# Mutational analysis of a minibinder designed against CheD

The target is the probable bacterial chemoreceptor glutamine deamidase CheD.

Target sequence: MQKIKDLMAQLPLYWLHPGELFVSRQATLVTTILGSCVTVCLFHPLHRAGAMCHCLLPVGDLDRDKQSYRYVDSTLPKMIKALKETGLPLQGMQAKLFGGAIITAKSAPVSETSVRIGPANVEMARNVLKNLGIPLVAECVGGHKGYKLFFNSGTGEVFLSRL

Starting minibinder: DEDKEEAAKLLGIDPDGDFEIIKSKRDGDEWVVVLKSKRNPKIVLKETYTFHDGELILQDIILTKIN

All structures and binding effects described here are model predictions, not experimental findings.

## 1. D18→N/D60→L

The first candidate removes two negative charges from the binder, at D18 in a loop and D60 in strand 4. The starting design, which serves as the template, cannot be placed reliably on CheD, so neither residue has an identifiable partner. Computed binding goes down. The candidate's placement is equally uncertain, leaving no contacts to interpret.

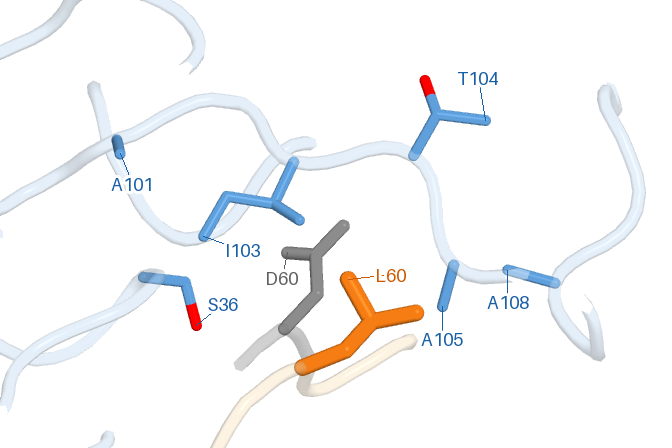
Binder mutation D60→L near target S36, I103 and T104, with the old side chain gray, the new one orange and target residues blue. Dashes in these pictures mark polar contacts in a single prediction; a bond that most other predictions lack is treated as absent in the text.

## 2. P41→D/I61→M

A binder loop proline becomes aspartate, and I61 in strand 4 becomes the more flexible methionine. Neither has established contacts. The pair is predicted to be deleterious. The model again settles on no binding mode, so the cause is unclear.

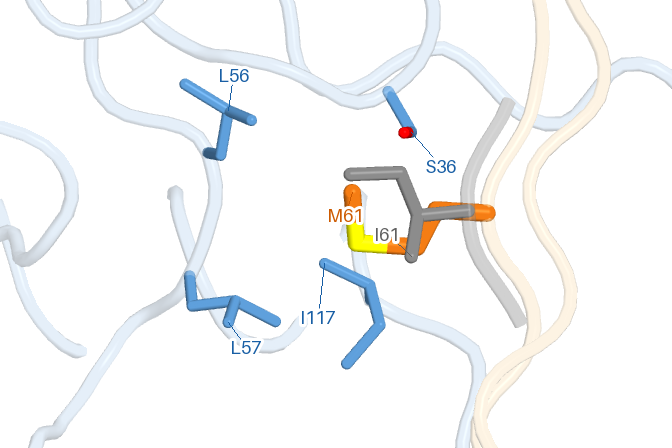
Binder mutation I61→M near target S36, L56, L57 and I117.

## 3. R39→V/L58→K

This candidate removes a positive charge from a binder loop and adds one to strand 4, at positions with no defined partners. The mutations are expected to hurt binding. The complex remains too uncertain to explain why, and the starting design stays the template.

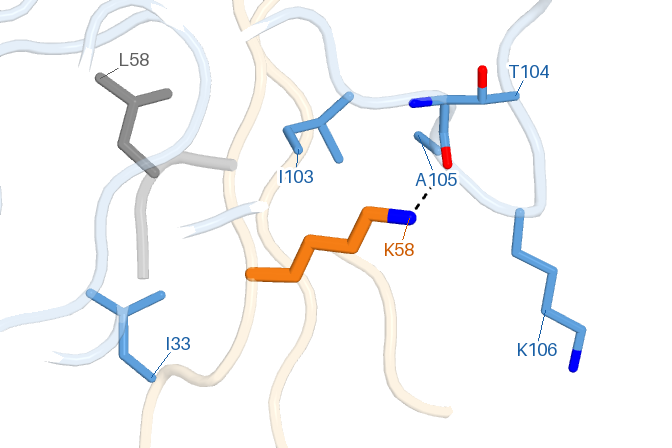
Binder mutation L58→K near target I33, I103 and T104, with the old binder overlaid on the new pose.

## 4. I61→Q

Binder I61, without assignable contacts in strand 4, is replaced by a polar amide. Computed binding goes up, and this candidate becomes the template.

A well-defined complex now emerges. Q61 hydrogen-bonds to target S36 and the backbone of target L56. It also rests against target I117, and their backbones share a hydrogen bond. The amide probably fixes the strand in place by satisfying polar groups that isoleucine and methionine cannot.

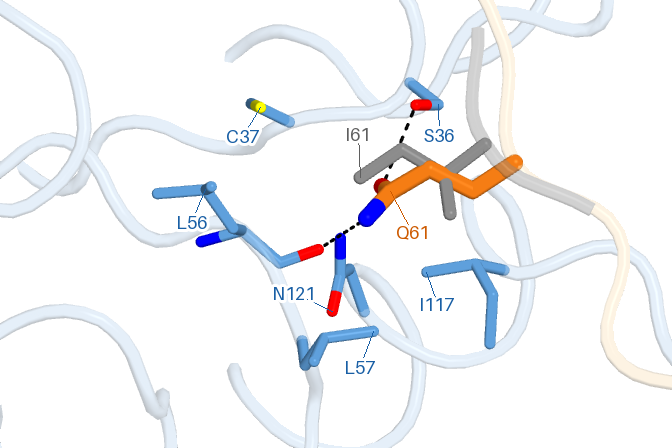
Binder mutation I61→Q near target S36, L56 and I117.

## 5. D18→F/Q61→W/L63→H

Three aromatic rings enter the binder. The loop residue D18 hydrogen-bonds to target Y71 and the backbone of target D61. In strand 4, Q61 makes the bonds just described, while L63 pairs with the backbone of target V115 and touches target I117.

The model finds this candidate far less likely to bind, and can no longer position it reliably. Losing the Q61 amide is a plausible cause, although the other mutations may contribute.

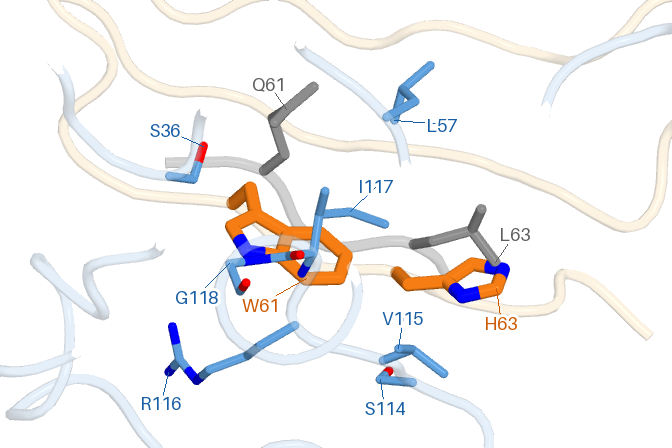
Binder mutations Q61→W/L63→H near target S36, V115 and I117, overlaid on the template's pose.

## 6. G17→W/Q59→M

Binder G17 lies in a loop with no persistent target contact. Q59, in strand 4, pairs with the backbone of target S36 and lies against target I103. The mutations are predicted to boost binding, and both are carried forward.

W17 leans on target R70 and hydrogen-bonds to target Y71, while M59 preserves the glutamine's contacts. Binder Q61 gains a backbone bond to target S36, although D18 loses its hydrogen bonds and D60 its salt bridge to target R116. The indole's added surface and methionine's suitability for a nonpolar neighbor could each account for the gain.

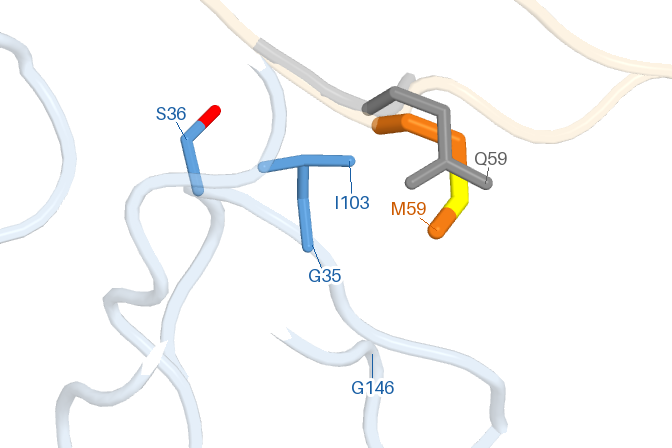
Binder mutation Q59→M near target G35, S36 and I103.

## 7. D18→W/D60→L

Two binder aspartates become hydrophobic: D18, whose loop touches target R64, and D60, which meets target I103 from strand 4. Computed binding drops sharply, and no dependable pose remains. Both carboxylates may favor this basic target neighborhood, which includes R64 and R116, but their effects cannot be separated.

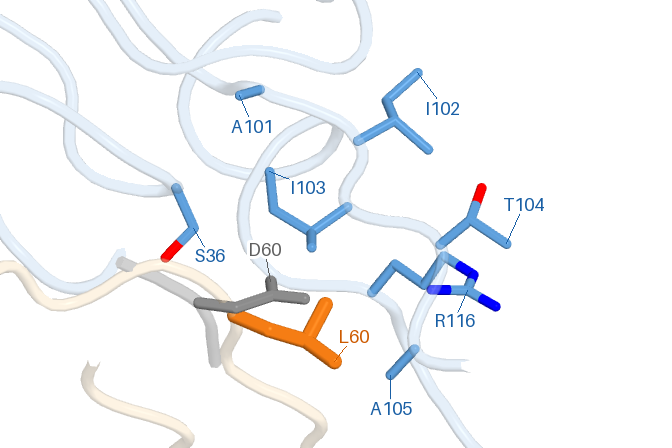
Binder mutation D60→L near target I103, T104 and R116.

## 8. F19→L/E55→I/L58→V

Binder F19, in strand 1, only grazes target L57. In strand 4, E55 touches target W15, and L58 nestles against target C37 and L56. The combination is expected to hurt binding.

All three replacements keep these contacts, and V58 adds target P18 and a backbone bond to target S36. Elsewhere, binder D60 regains target R116 but leaves I103, binder W17 loses its bond to target Y71, and Q61 loses its backbone bond to target S36. The shorter valine may shift the strand, though the mixed changes give no clear explanation.

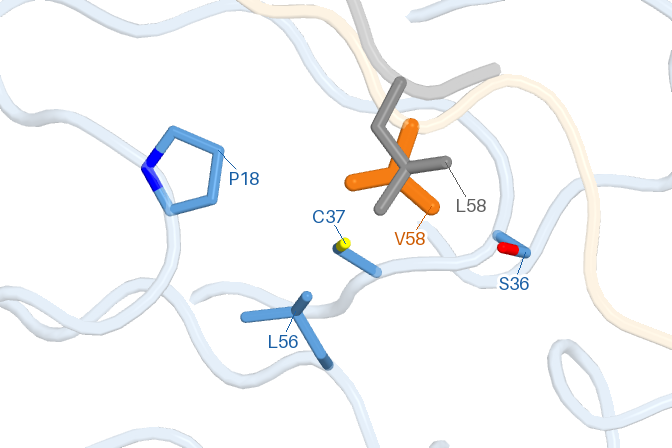
Binder mutation L58→V near target P18, S36, C37 and L56.

## 9. W17→Y/I57→D/Q61→E

The binder's loop tryptophan, which contacts target R70 and Y71, becomes tyrosine. Strand 4 gains acids at I57, which touches target I33, and at Q61, which bonds to target S36 and L56.

These mutations are predicted to diminish binding severely, and the pose becomes uncertain. Aspartate suits a hydrophobic partner poorly, and glutamate lacks the hydrogen-bond donor of glutamine. Either could be responsible, as could the smaller ring at position 17.

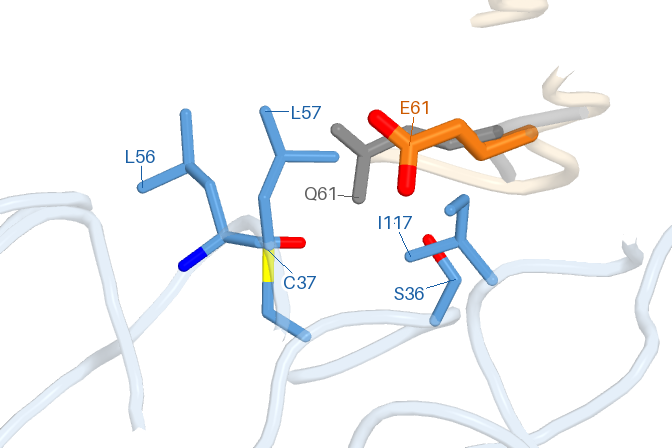
Binder mutation Q61→E near target S36, L56 and I117, overlaid on the template's pose.

## 10. D14→G/L63→F

Binder D14 brushes target R70 from a loop, while L63 in strand 4 contacts target V115 and I117. The pair is predicted to be strongly deleterious, leaving no reliable complex. As with histidine in candidate 5, a ring at position 63 may fit poorly beside target I117. Neither ring is tested alone, however, and glycine could also loosen the loop.

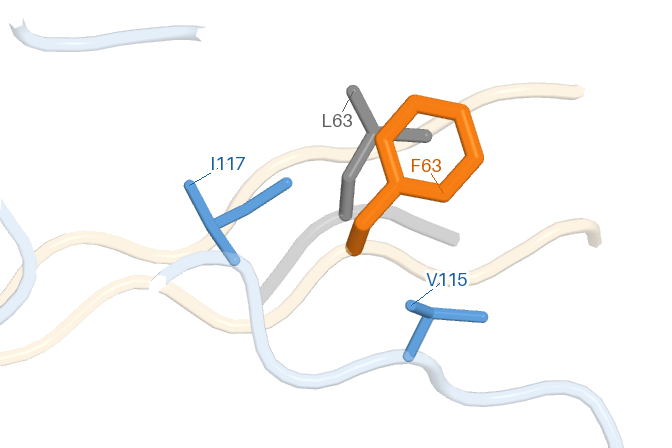
Binder mutation L63→F near target V115 and I117.

## 11. L58→E

A single mutation puts a carboxylate in strand 4 where binder L58 contacts target C37 and L56. Computed binding falls steeply, and the model finds no convincing placement. Burying a charge against these nonpolar side chains is probably costly, in keeping with the predicted decline of the lysine-bearing candidate 3.

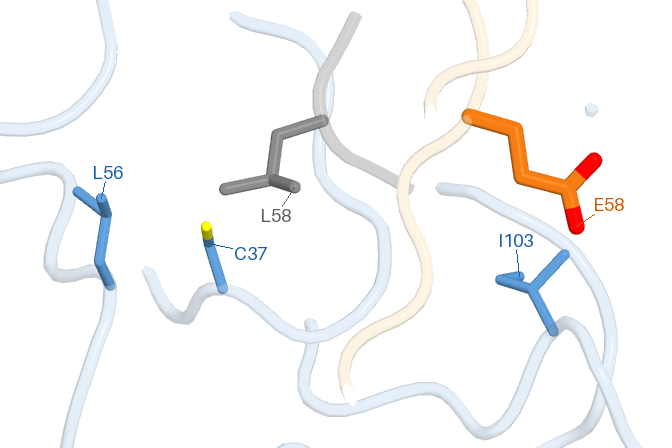
Binder mutation L58→E near target C37, L56 and I103, overlaid on the template's pose.

## 12. I21→L/I57→V

Both mutations are conservative. Binder I21 in strand 1 has no lasting target contact, and I57 in strand 4 touches target I33. By the model, this candidate is more likely to bind, and it becomes the template.

L21 still has no steady partner, and V57 retains target I33. The gains lie elsewhere: binder W17 and F19 settle against target L57, and binder R39 reaches target L62. A small repacking of the binder may bring these residues closer.

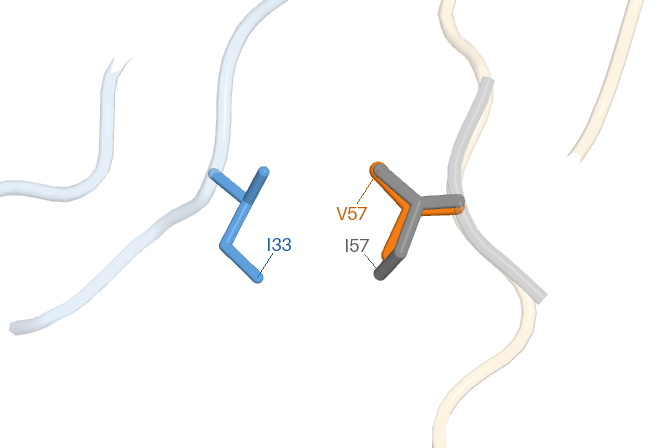
Binder mutation I57→V beside target I33.

## 13. R39→A/D60→Y

The binder's loop residue R39 touches target D61 and L62. In strand 4, D60 now lies against target I103 and T104, hydrogen-bonds to the side chain and backbone of T104, and forms a salt bridge with target R116. Replacing both is predicted to diminish binding.

A39 keeps only target L62, and Y60 touches target I103 and A105 without the aspartate's polar bonds. Despite some new loop contacts, binder Q61 loses its backbone bond to target I117, and binder L63 also parts from that residue. The bulky tyrosine may displace the strand.

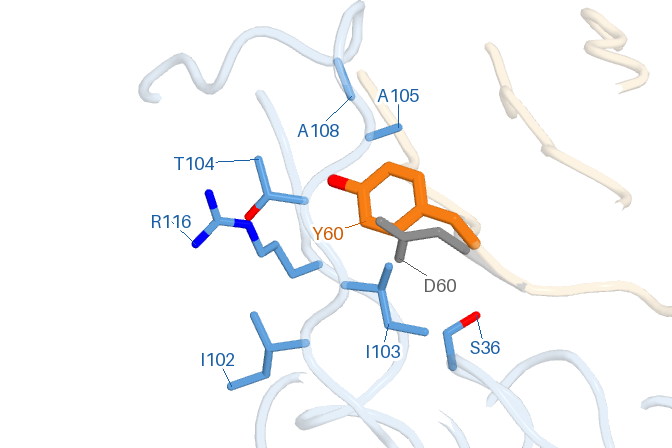
Binder mutation D60→Y near target I103, T104, A105 and R116.

## 14. H52→F

Binder H52, in strand 3, rests against target L163. With phenylalanine here, computed binding goes down. F52 keeps that contact and adds target I33, but binder D53 loses its salt bridge to target K148, and W17 separates from target L57. The extra hydrophobic contact apparently fails to offset these losses.

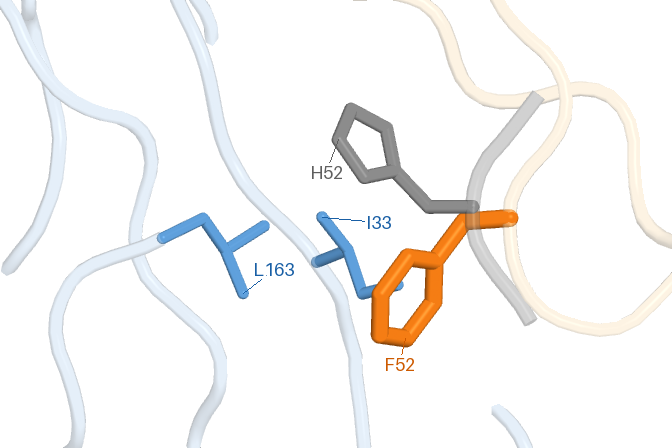
Binder mutation H52→F near target I33 and L163.

## 15. R39→M/F51→E

Methionine replaces the binder's loop arginine, which touches target D61 and L62. Glutamate replaces F51, a strand 3 residue with no steady partner. The pair is predicted to be beneficial and enters the template.

M39 retains both contacts, and E51 stays clear of the interface. Binder W17 gains target L56, and D18 recovers its hydrogen bond to target Y71. Methionine may supply the reach that valine and alanine lack without placing a positive charge near target R64, though E51 could help indirectly.

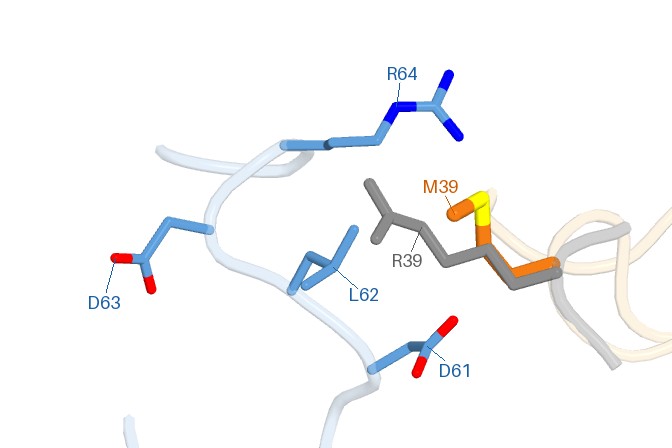
Binder mutation R39→M near target D61, L62 and R64.

## 16. D53→V/E55→L

Binder D53 forms a salt bridge from a loop to target K148, and E55 in strand 4 hydrogen-bonds to target H17. Making both hydrophobic is expected to hurt binding greatly, and the pose is no longer defined. Neither replacement can make these polar interactions, which may hold this edge of the interface.

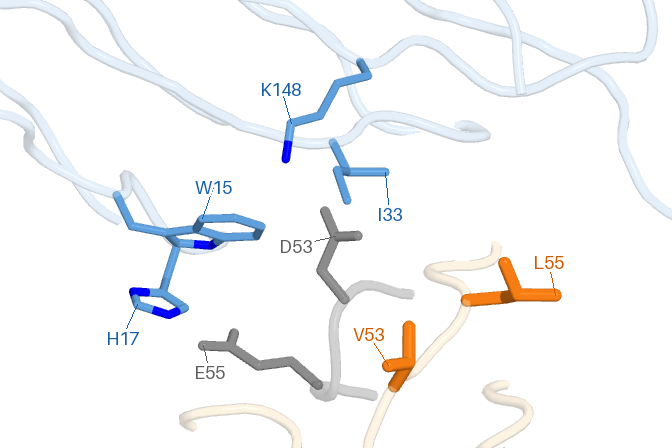
Binder mutations D53→V/E55→L near target H17 and K148, overlaid on the template's pose.

## 17. D60→T/K65→N

Both sites lie in binder strand 4, where D60 bonds to target T104 and R116, and K65 pairs with the backbone of target T113. The candidate is much less likely to bind, by the model, and has no trustworthy pose. Threonine, although polar, probably cannot reproduce the carboxylate's bonds. Asparagine may also weaken the end of the strand.

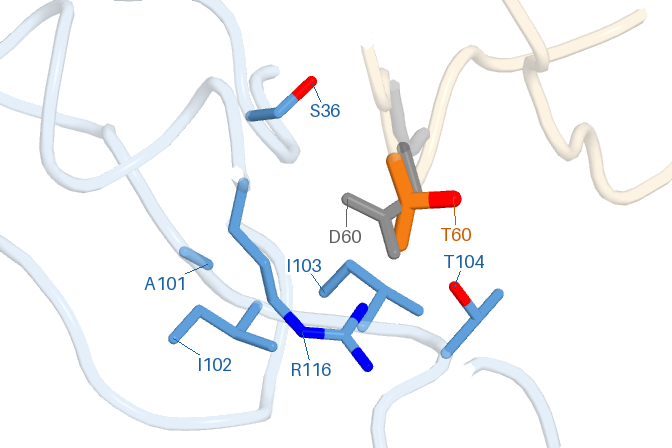
Binder mutation D60→T near target I103, T104 and R116, overlaid on the template's pose.

## 18. T48→L/L56→P/T64→V

Binder T48, in strand 3, lightly touches target T104. In strand 4, L56 has no persistent contact, and T64 hydrogen-bonds to target S114. Computed binding goes up, and all three mutations are retained.

L48 sits more fully against target T104, P56 has no steady partner, and V64 gives up the hydrogen bond, only skimming target T113 and S114. Binder D60 gains target I102, while H52 leaves target L163. A closer fit around the target loop bearing T104 may outweigh the losses, but no single mutation can be credited.

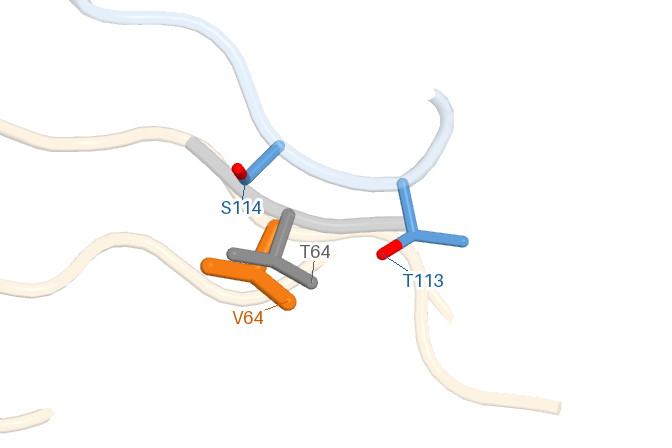
Binder mutation T64→V near target T113 and S114.

## What the predictions favor against CheD

Candidate 18 is the best design overall, with a confidently modelled interface and far better predicted binding than the start.

Final sequence: DEDKEEAAKLLGIDPDWDFELIKSKRDGDEWVVVLKSKMNPKIVLKELYTEHDGEPVLMDQILVKIN

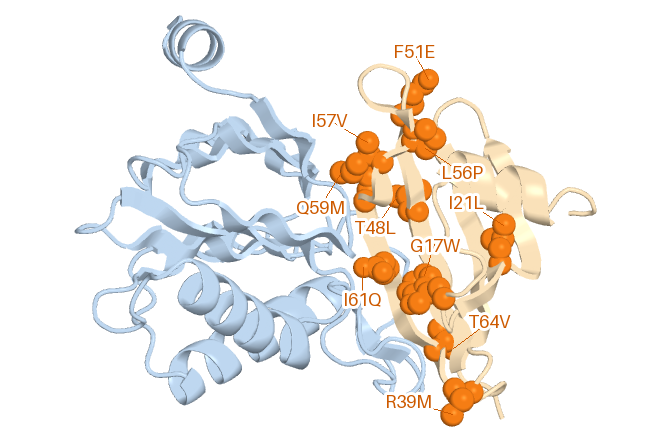
The final complex, with the target pale blue, the binder pale orange and side chains that differ from the start as orange spheres.

Binder strand 4 carries the interface, pairing through positions 59, 61, 63 and 65 with the backbones of target S36, I117, V115 and T113, respectively. The predictions favor glutamine at binder position 61, where a neutral amide bonds to target S36, and leucine at 58, against target C37 and L56. Both preferences rest on single mutations.

Combined mutations suggest aspartate at binder position 60 for hydrogen bonds to the target's I103–T104 loop. They also favor nonpolar side chains along the strand: valine at 57 against target I33, methionine at 59 against I103, and leucine at 63 against I117. Around it, the favored binder has tryptophan at 17 for target L56, L57, R70 and Y71, aspartates at 14 and 18 for target R70 and R64, methionine at 39 beside target D61, and leucine at 48 against target T104.

The predictions argue most directly against a negative charge at binder position 58 and phenylalanine at 52. With less certainty, they discourage acids at 57 and 61, rings at 61 and 63, and removal of the carboxylates at 18, 53, 55 and 60.